The binder, a 93-residue helical minibinder, covered a largely helical surface of its target, a MazG-like nucleotide pyrophosphohydrolase family protein from Natranaerovirga. Along this surface, leucine, isoleucine, methionine and tyrosine side chains lay among small alanines and serines, with charged residues toward the edges. Every structure here was predicted, and every verdict on binding was computed from those structures rather than measured.

Target sequence: MSFFEEELDITKKIKVIEKLKSSMLSQIAYLYSNMAEEDSNTDETYLDILSDVLILTYLLSNKLGAANEALDIKVINKLKVEMLNNNEWQKEMSELQRHLLKSRNLHKG

Starting binder: MSSRKILKALFKAVSDILQELVDAFSDPDGPDAERIEELIEELEEATDKIYKVAKEAEGDEEEEEEEEEEVEAALLLVMFMKAVISILRLPLQ

Co-folded model of the target and the binder:
Amino acid sequence: MSFFEEELDITKKIKVIEKLKSSMLSQIAYLYSNMAEEDSNTDETYLDILSDVLILTYLLSNKLGAANEALDIKVINKLKVEMLNNNEWQKEMSELQRHLLKSRNLHKG
Amino acid sequence: MSSRKILKALFKAVSDILQELVDAFSDPDGPDAERIEELIEELEEATDKIYKVAKEAEGDEEEEEEEEEEVEAALLLVMFMKAVISILRLPLQ
């Protein structure tokens, strides 16, 4: 690979990463706008927004060089650390960790 | 003004700041680093205000169930926003 091809490849990656960051910001802005509405939004609306943010997170992780499994393992390990720190969200974090571990086991068969 | 109304106003403010960031990153001349940092600082300030209002409301024994749900959502959104701010400050070099 020539120097010019390497520079072009890096530039394309940076542009994609910035686009993913911008798309994520737009979804998060939409989340906060919906939370600001006096009319209660449906659970379906929040799931749509949060699922989009989750998808964008994995795509961004892939562009930054981490496979989906590596991100999952990192999240599981971070949840372990947070539960040891007596976090006010210990129950919710434990349930999330259990969910992620179960999902990985089902995928592995 | 109730905690619910204050939180909703702050949520709108956060949304507006985020839209300005989206517009700044979409600028064809490239993002203005000083403007981006200013907007990130505004996000931090708004997020701190949400946390403060939510924590004060959390300790109020007279709050309604509906307000309690809004306070819990606000605290989760503060934690979420801290992650967003970290992403915004990622160097990409």

The binder met this surface mainly through helices 1 and 3. Each step added mutations to the template, meaning the best design up to that point.

## Step 1: V22A+Q93N

Variant V22A+Q93N gave a gain in predicted affinity and became the template. In binder helix 1, V22 had rested against the target's L25 and S26. Alanine kept those contacts and also reached target S22, forming a backbone hydrogen bond, while binder S15, L18 and L21 gained contacts along the same helix. The smaller side chain plausibly let the helix settle closer. The binder's terminal N93 only grazed target I14, though its share was not tested separately.

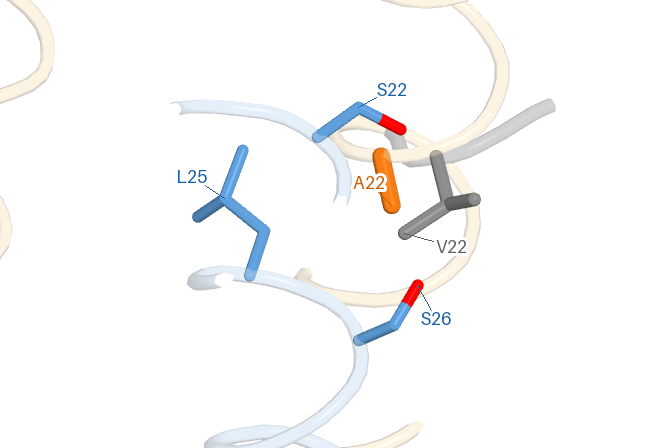
V22A beside target S22, L25 and S26, with the old side chain gray, the new one orange and the target's residues blue. Throughout, dashed lines are the polar contacts of just the one model drawn; some don't hold up in repeat predictions, and the text doesn't count them.

## Step 2: V14T+L92A

In the V14T+L92A variant, modelled binding was stronger than in the template, and both mutations were carried forward. In the binder's tail, L92 had brushed target I14, I17, E18 and K21, whereas alanine sat firmly against I14. A short side chain may have been easier to seat there. In helix 1, threonine, similar in shape to valine but more polar, preserved the contact with target Y32. Either mutation could have supplied the gain.

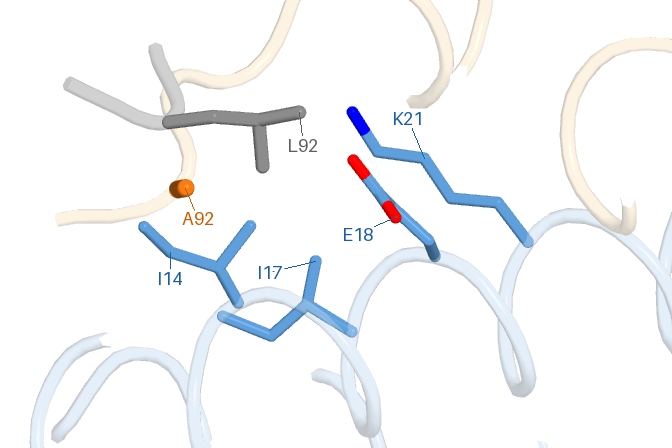
L92A with target I14, I17, E18 and K21.

## Step 3: F25L+E70R

Against the target, the F25L+E70R form was predicted to perform worse than the template and was dropped. The ring of F25, in binder helix 1, had spanned target E18, K21, S22 and L25; leucine reached only K21 and S22. In helix 3, E70R traded a faint contact with target M35 for one with E38. Binder K8 also lost its hydrogen bonds to the target backbone at M35 and E37, so the damage may have involved both ends of helix 1.

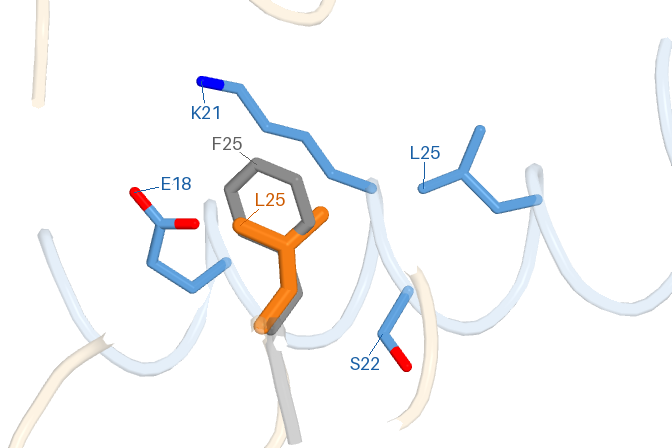
F25L with target E18, K21, S22 and L25.

## Step 4: F11P+A22S+I50Q

Introducing F11P+A22S+I50Q brought a steep decline in predicted binding, and the template stood. Binder F11 had covered target Y32, M35 and A36, but proline touched only Y32. Proline also lacks the backbone NH that a helix needs, making it a likely culprit. A22S added hydrogen bonds to target S22, and I50Q, in helix 2, removed a marginal contact with target Y32. The extra hydrogen bonds did not rescue the combination.

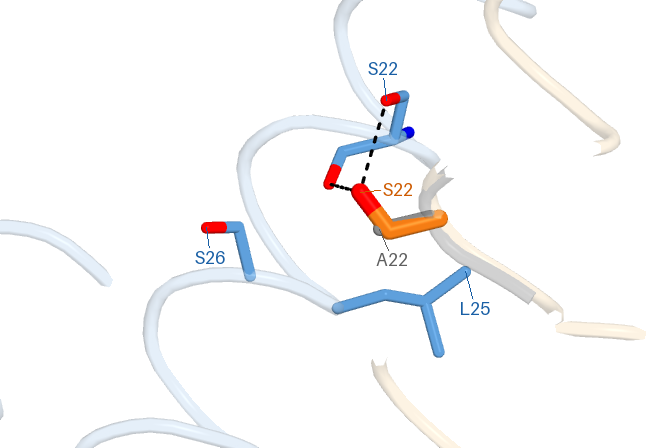
A22S with target S22, L25 and S26.

## Step 5: A73I+L88I+L90I

In models of the complex, A73I+L88I+L90I bound more favorably than the template and replaced it. In binder helix 3, A73 had hardly reached target M35, whereas isoleucine lay against it. In the tail, I90 gained a contact with target L64. Binder positions 88 and 90 kept their backbone hydrogen bonds to target K21, and I88 still met target L25. Added hydrophobic contact at both ends of helix 3 probably helped, although no mutation was isolated.

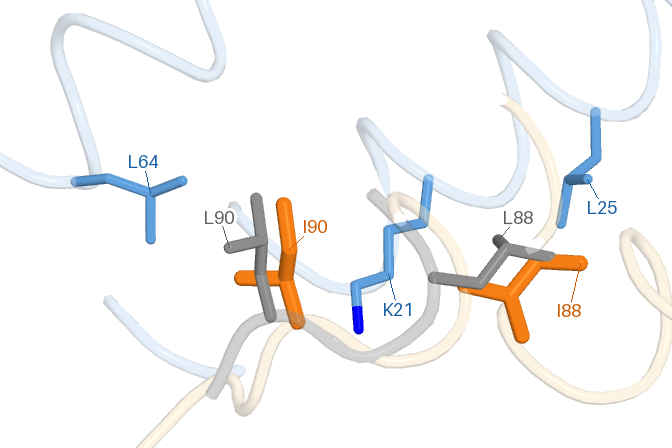
L88I and L90I with target K21, L25 and L64.

## Step 6: S15L+A92F

With S15L+A92F, binding was expected to fall sharply relative to the template, which was retained. Binder S15, midway along helix 1, had hydrogen-bonded to the backbone of target A29. Leucine lost that bond and the contact with target Y32. In the tail, F92 kept target I14 and I17 and added K13. Both mutations put bulk where small residues had fitted, which may have disturbed the seating of the binder despite some new contacts elsewhere.

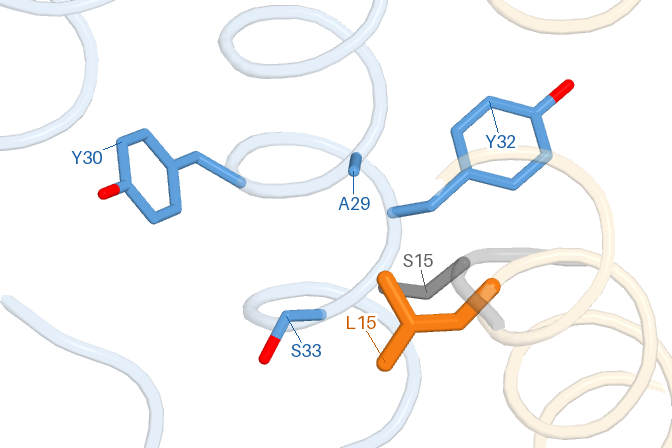
S15L with target A29, Y30, Y32 and S33.

## Step 7: L77I+F80Y+I88V

Variant L77I+F80Y+I88V showed a loss of predicted affinity and was set aside. These helix 3 positions all kept their target partners: Y32 and M35 for position 77, I28 for 80, and K21 and L25 for 88. Binder Q19 even gained a hydrogen bond to target S26. The contacts did not explain the loss.

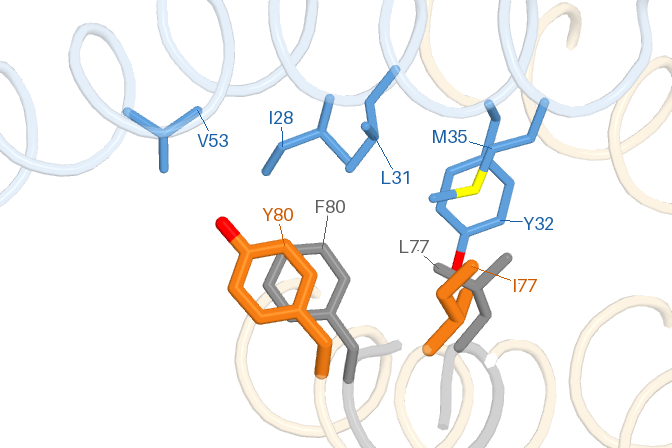
L77I and F80Y with target I28, L31, Y32, M35 and V53.

## Step 8: D29N+I88K

In the D29N+I88K variant, computed binding was far weaker than in the template, so neither mutation was kept. Binder I88 had leaned on target L25 and made a backbone hydrogen bond to target K21. Lysine held no stable contact, perhaps because its positive charge suited neither a hydrophobic partner nor a neighboring lysine. In the loop after helix 1, D29N lost a slight contact with target K15, and binder P28 lost its backbone hydrogen bond to that residue.

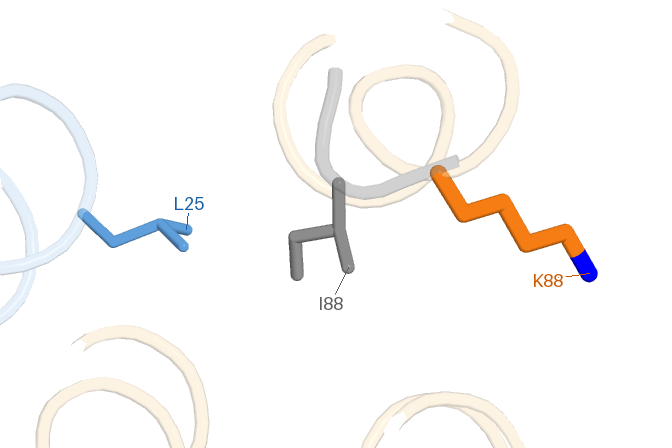
I88K with target L25.

## Step 9: F11I+L21V

The F11I+L21V form was predicted to perform about on a par with the template, which stayed in place. In helix 1, I11 retained target Y32 and A36 but gave up M35, while V21 made firmer contact with target L25 than leucine had. Either both hydrophobic replacements were tolerated, or a loss and a gain cancelled.

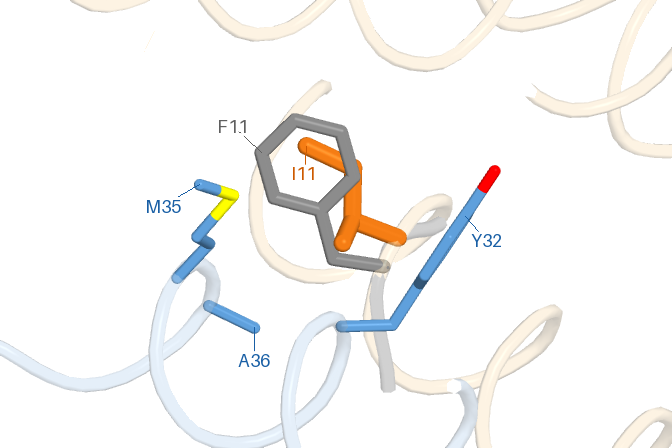
F11I with target Y32, M35 and A36.

## Step 10: S15A+Q19N

Introducing S15A+Q19N produced no clear shift in predicted binding, and the template was unchanged. Binder A15 lost the hydrogen bond to target A29 yet still nestled against A29, Y32 and S33. Binder position 19 remained at the fringe of target S26 and A29. Read alongside step 6, this suggested that small size mattered more at position 15 than the hydroxyl did.

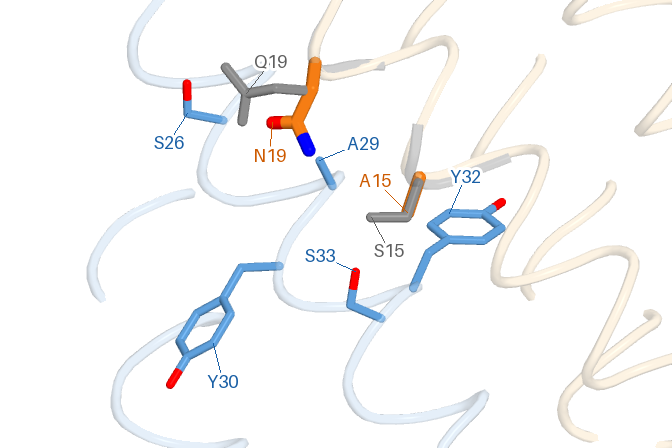
S15A and Q19N with target S26, A29, Y30, Y32 and S33.

## Step 11: F11I+A22I

In the modelled complex, F11I+A22I bound far less favorably than the template and was discarded. Binder I11 again lost target M35, but that had been tolerated in step 9, which pointed to A22I. Isoleucine at 22 lost the contact and backbone hydrogen bond with target S22, and binder P28 and P31 lost their holds on target K15 and E18. The branched side chain probably propped this end of helix 1 away from the target.

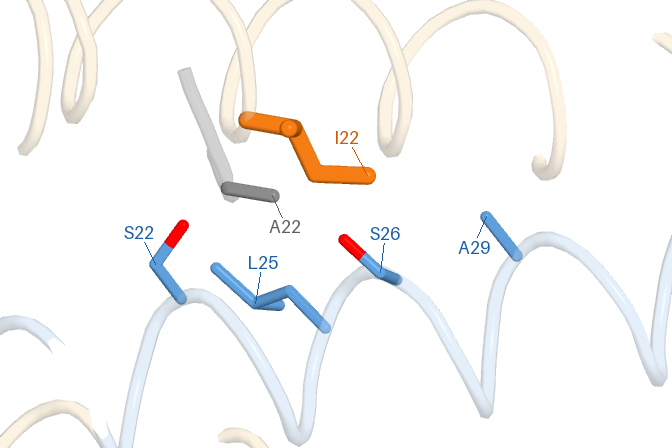
A22I with target S22, L25, S26 and A29.

## Step 12: F25L+I88Y+N93Q

With F25L+I88Y+N93Q, binding was expected to decrease, so the template remained. Leucine at binder position 25 touched only target S22, again covering less than phenylalanine. Binder Y88 engaged target K21 and L25, but nearby I90 lost its hold on target K21 and L64, possibly displaced by the large ring. N93Q removed a glancing contact with target I14.

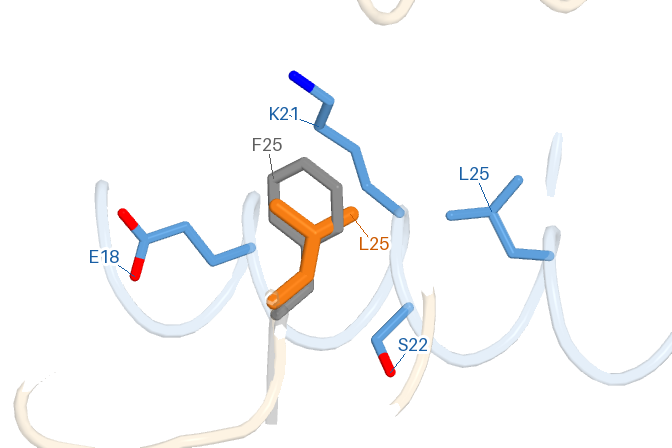
F25L beside target E18, K21, S22 and L25.

## Step 13: S26A+F80L+I88T

Variant S26A+F80L+I88T came out roughly level in predicted affinity and was not adopted. Binder position 26 still only skimmed target S22, and L80 took over the contact with target I28. Binder T88, branched like isoleucine, preserved both the contact with target L25 and the backbone hydrogen bond to target K21. In this combination, position 80 did not appear to need a ring.

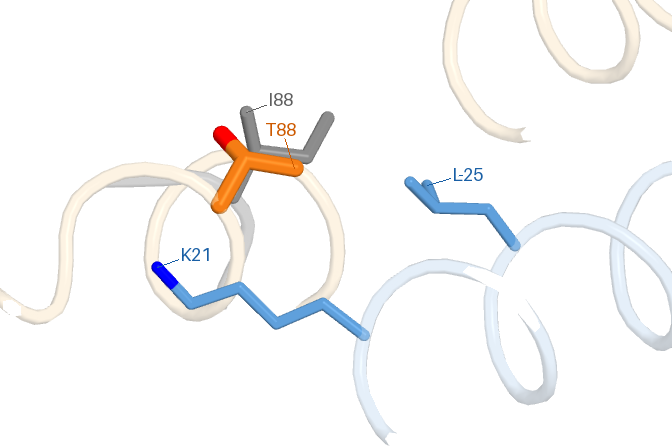
I88T with target K21 and L25.

## Step 14: D27T+E72D+L77V

In the D27T+E72D+L77V variant, predicted binding was weaker, and the template was kept. In helix 3, V77 still touched target Y32 but lost its backbone hydrogen bond to it and no longer reached target M35. Valine may simply have been too short. D27T and E72D removed faint contacts with target K15 and W89, respectively, while binder F11 parted from target Y32 and binder P28 from target K15.

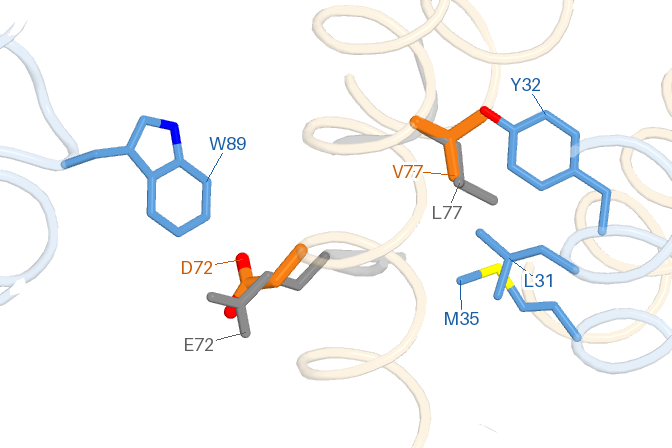
L77V and E72D with target L31, Y32, M35 and W89.

## Step 15: L21E+L76H

The L21E+L76H form was computed to perform worse than the template and went no further. Binder position 21 stayed at the edge of target L25, and H76 lay against target W89 as leucine had, so the contacts offered no clear explanation. One possibility was the cost of stripping water from polar side chains placed beside hydrophobic ones.

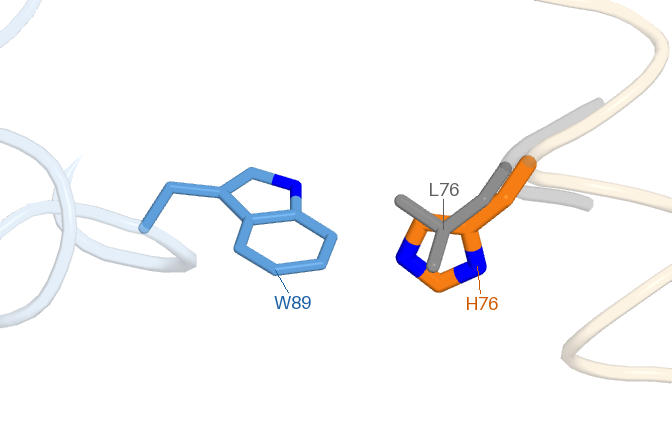
L76H with target W89.

## Step 16: A22L+P91A+A92E

Introducing A22L+P91A+A92E caused a large decline in modelled binding, leaving the template as it was. Binder L22 lost the backbone hydrogen bond to target S22, and its helix 1 neighbors S15, L18 and F25 each shed contact, again suggesting crowding. In the tail, charged E92 let go of the hydrophobic target residues I14 and I17, while P91A moved a weak contact from target L64 to E18. Either region could have driven the decline.

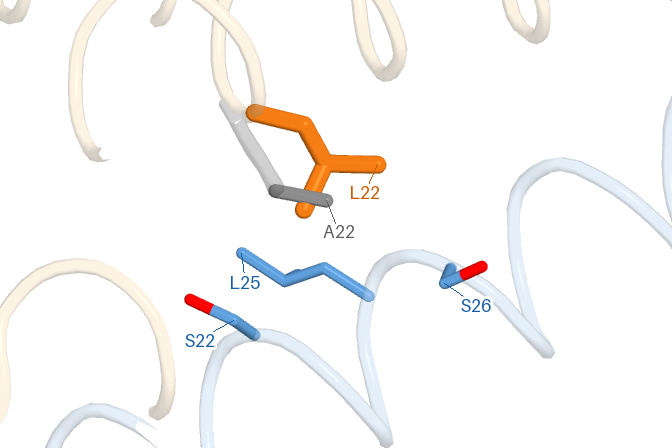
A22L with target S22, L25 and S26.

## Step 17: T14M+F25Q+I73M

In the predicted complex, T14M+F25Q+I73M bound less favorably than the template and was rejected. The binder's new methionines kept the existing contacts, M14 with target Y32 and M73 with target M35. Binder Q25 held target K21 and S22 but lost E18 and L25, making the missing ring the likeliest cause.

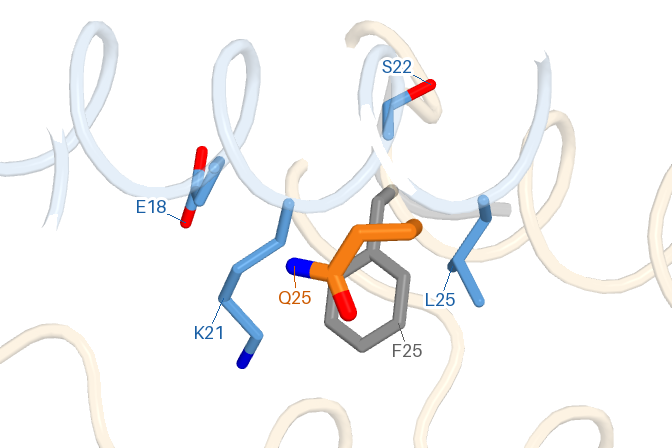
F25Q with target E18, K21, S22 and L25.

## What the predictions favored

The best design was the template from step 5, carrying V14T+V22A+A73I+L88I+L90I+L92A+Q93N. It was predicted to bind far better than the starting binder, with a confidently modelled interface.

Final binder: MSSRKILKALFKATSDILQELADAFSDPDGPDAERIEELIEELEEATDKIYKVAKEAEGDEEEEEEEEEEVEIALLLVMFMKAVISIIRIPAN

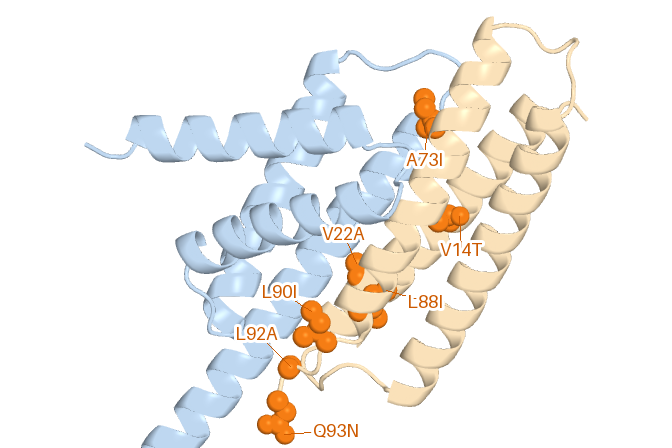
The whole final complex, with the target pale blue, the binder pale orange and the side chains that differ from the start as orange spheres.

On binder helix 1, the predictions favored small residues where the helices came close, flanked by large hydrophobic ones. That meant alanine at 22 against target S22, L25 and S26, and serine or alanine at 15 against target A29. Phenylalanine at 25 spanned the target from E18 to L25, phenylalanine or isoleucine at 11 covered target Y32 and A36, and binder K8 hydrogen-bonded to the target backbone.

On helix 3 and the tail, they favored mostly aliphatic side chains: I73 and L77 at target M35, L76 at target W89, I90 at target L64, and a small A92 at target I14 and I17. Binder position 88, beside target K21 and L25, suited isoleucine and tolerated threonine in one combination.

Because mutations always came in groups, these preferences remained inferences. The predictions argued against bulk at binder positions 15, 22 and 92, proline within helix 1, removal of the ring at 25, a shorter side chain at 77, and charge at 88 or 92.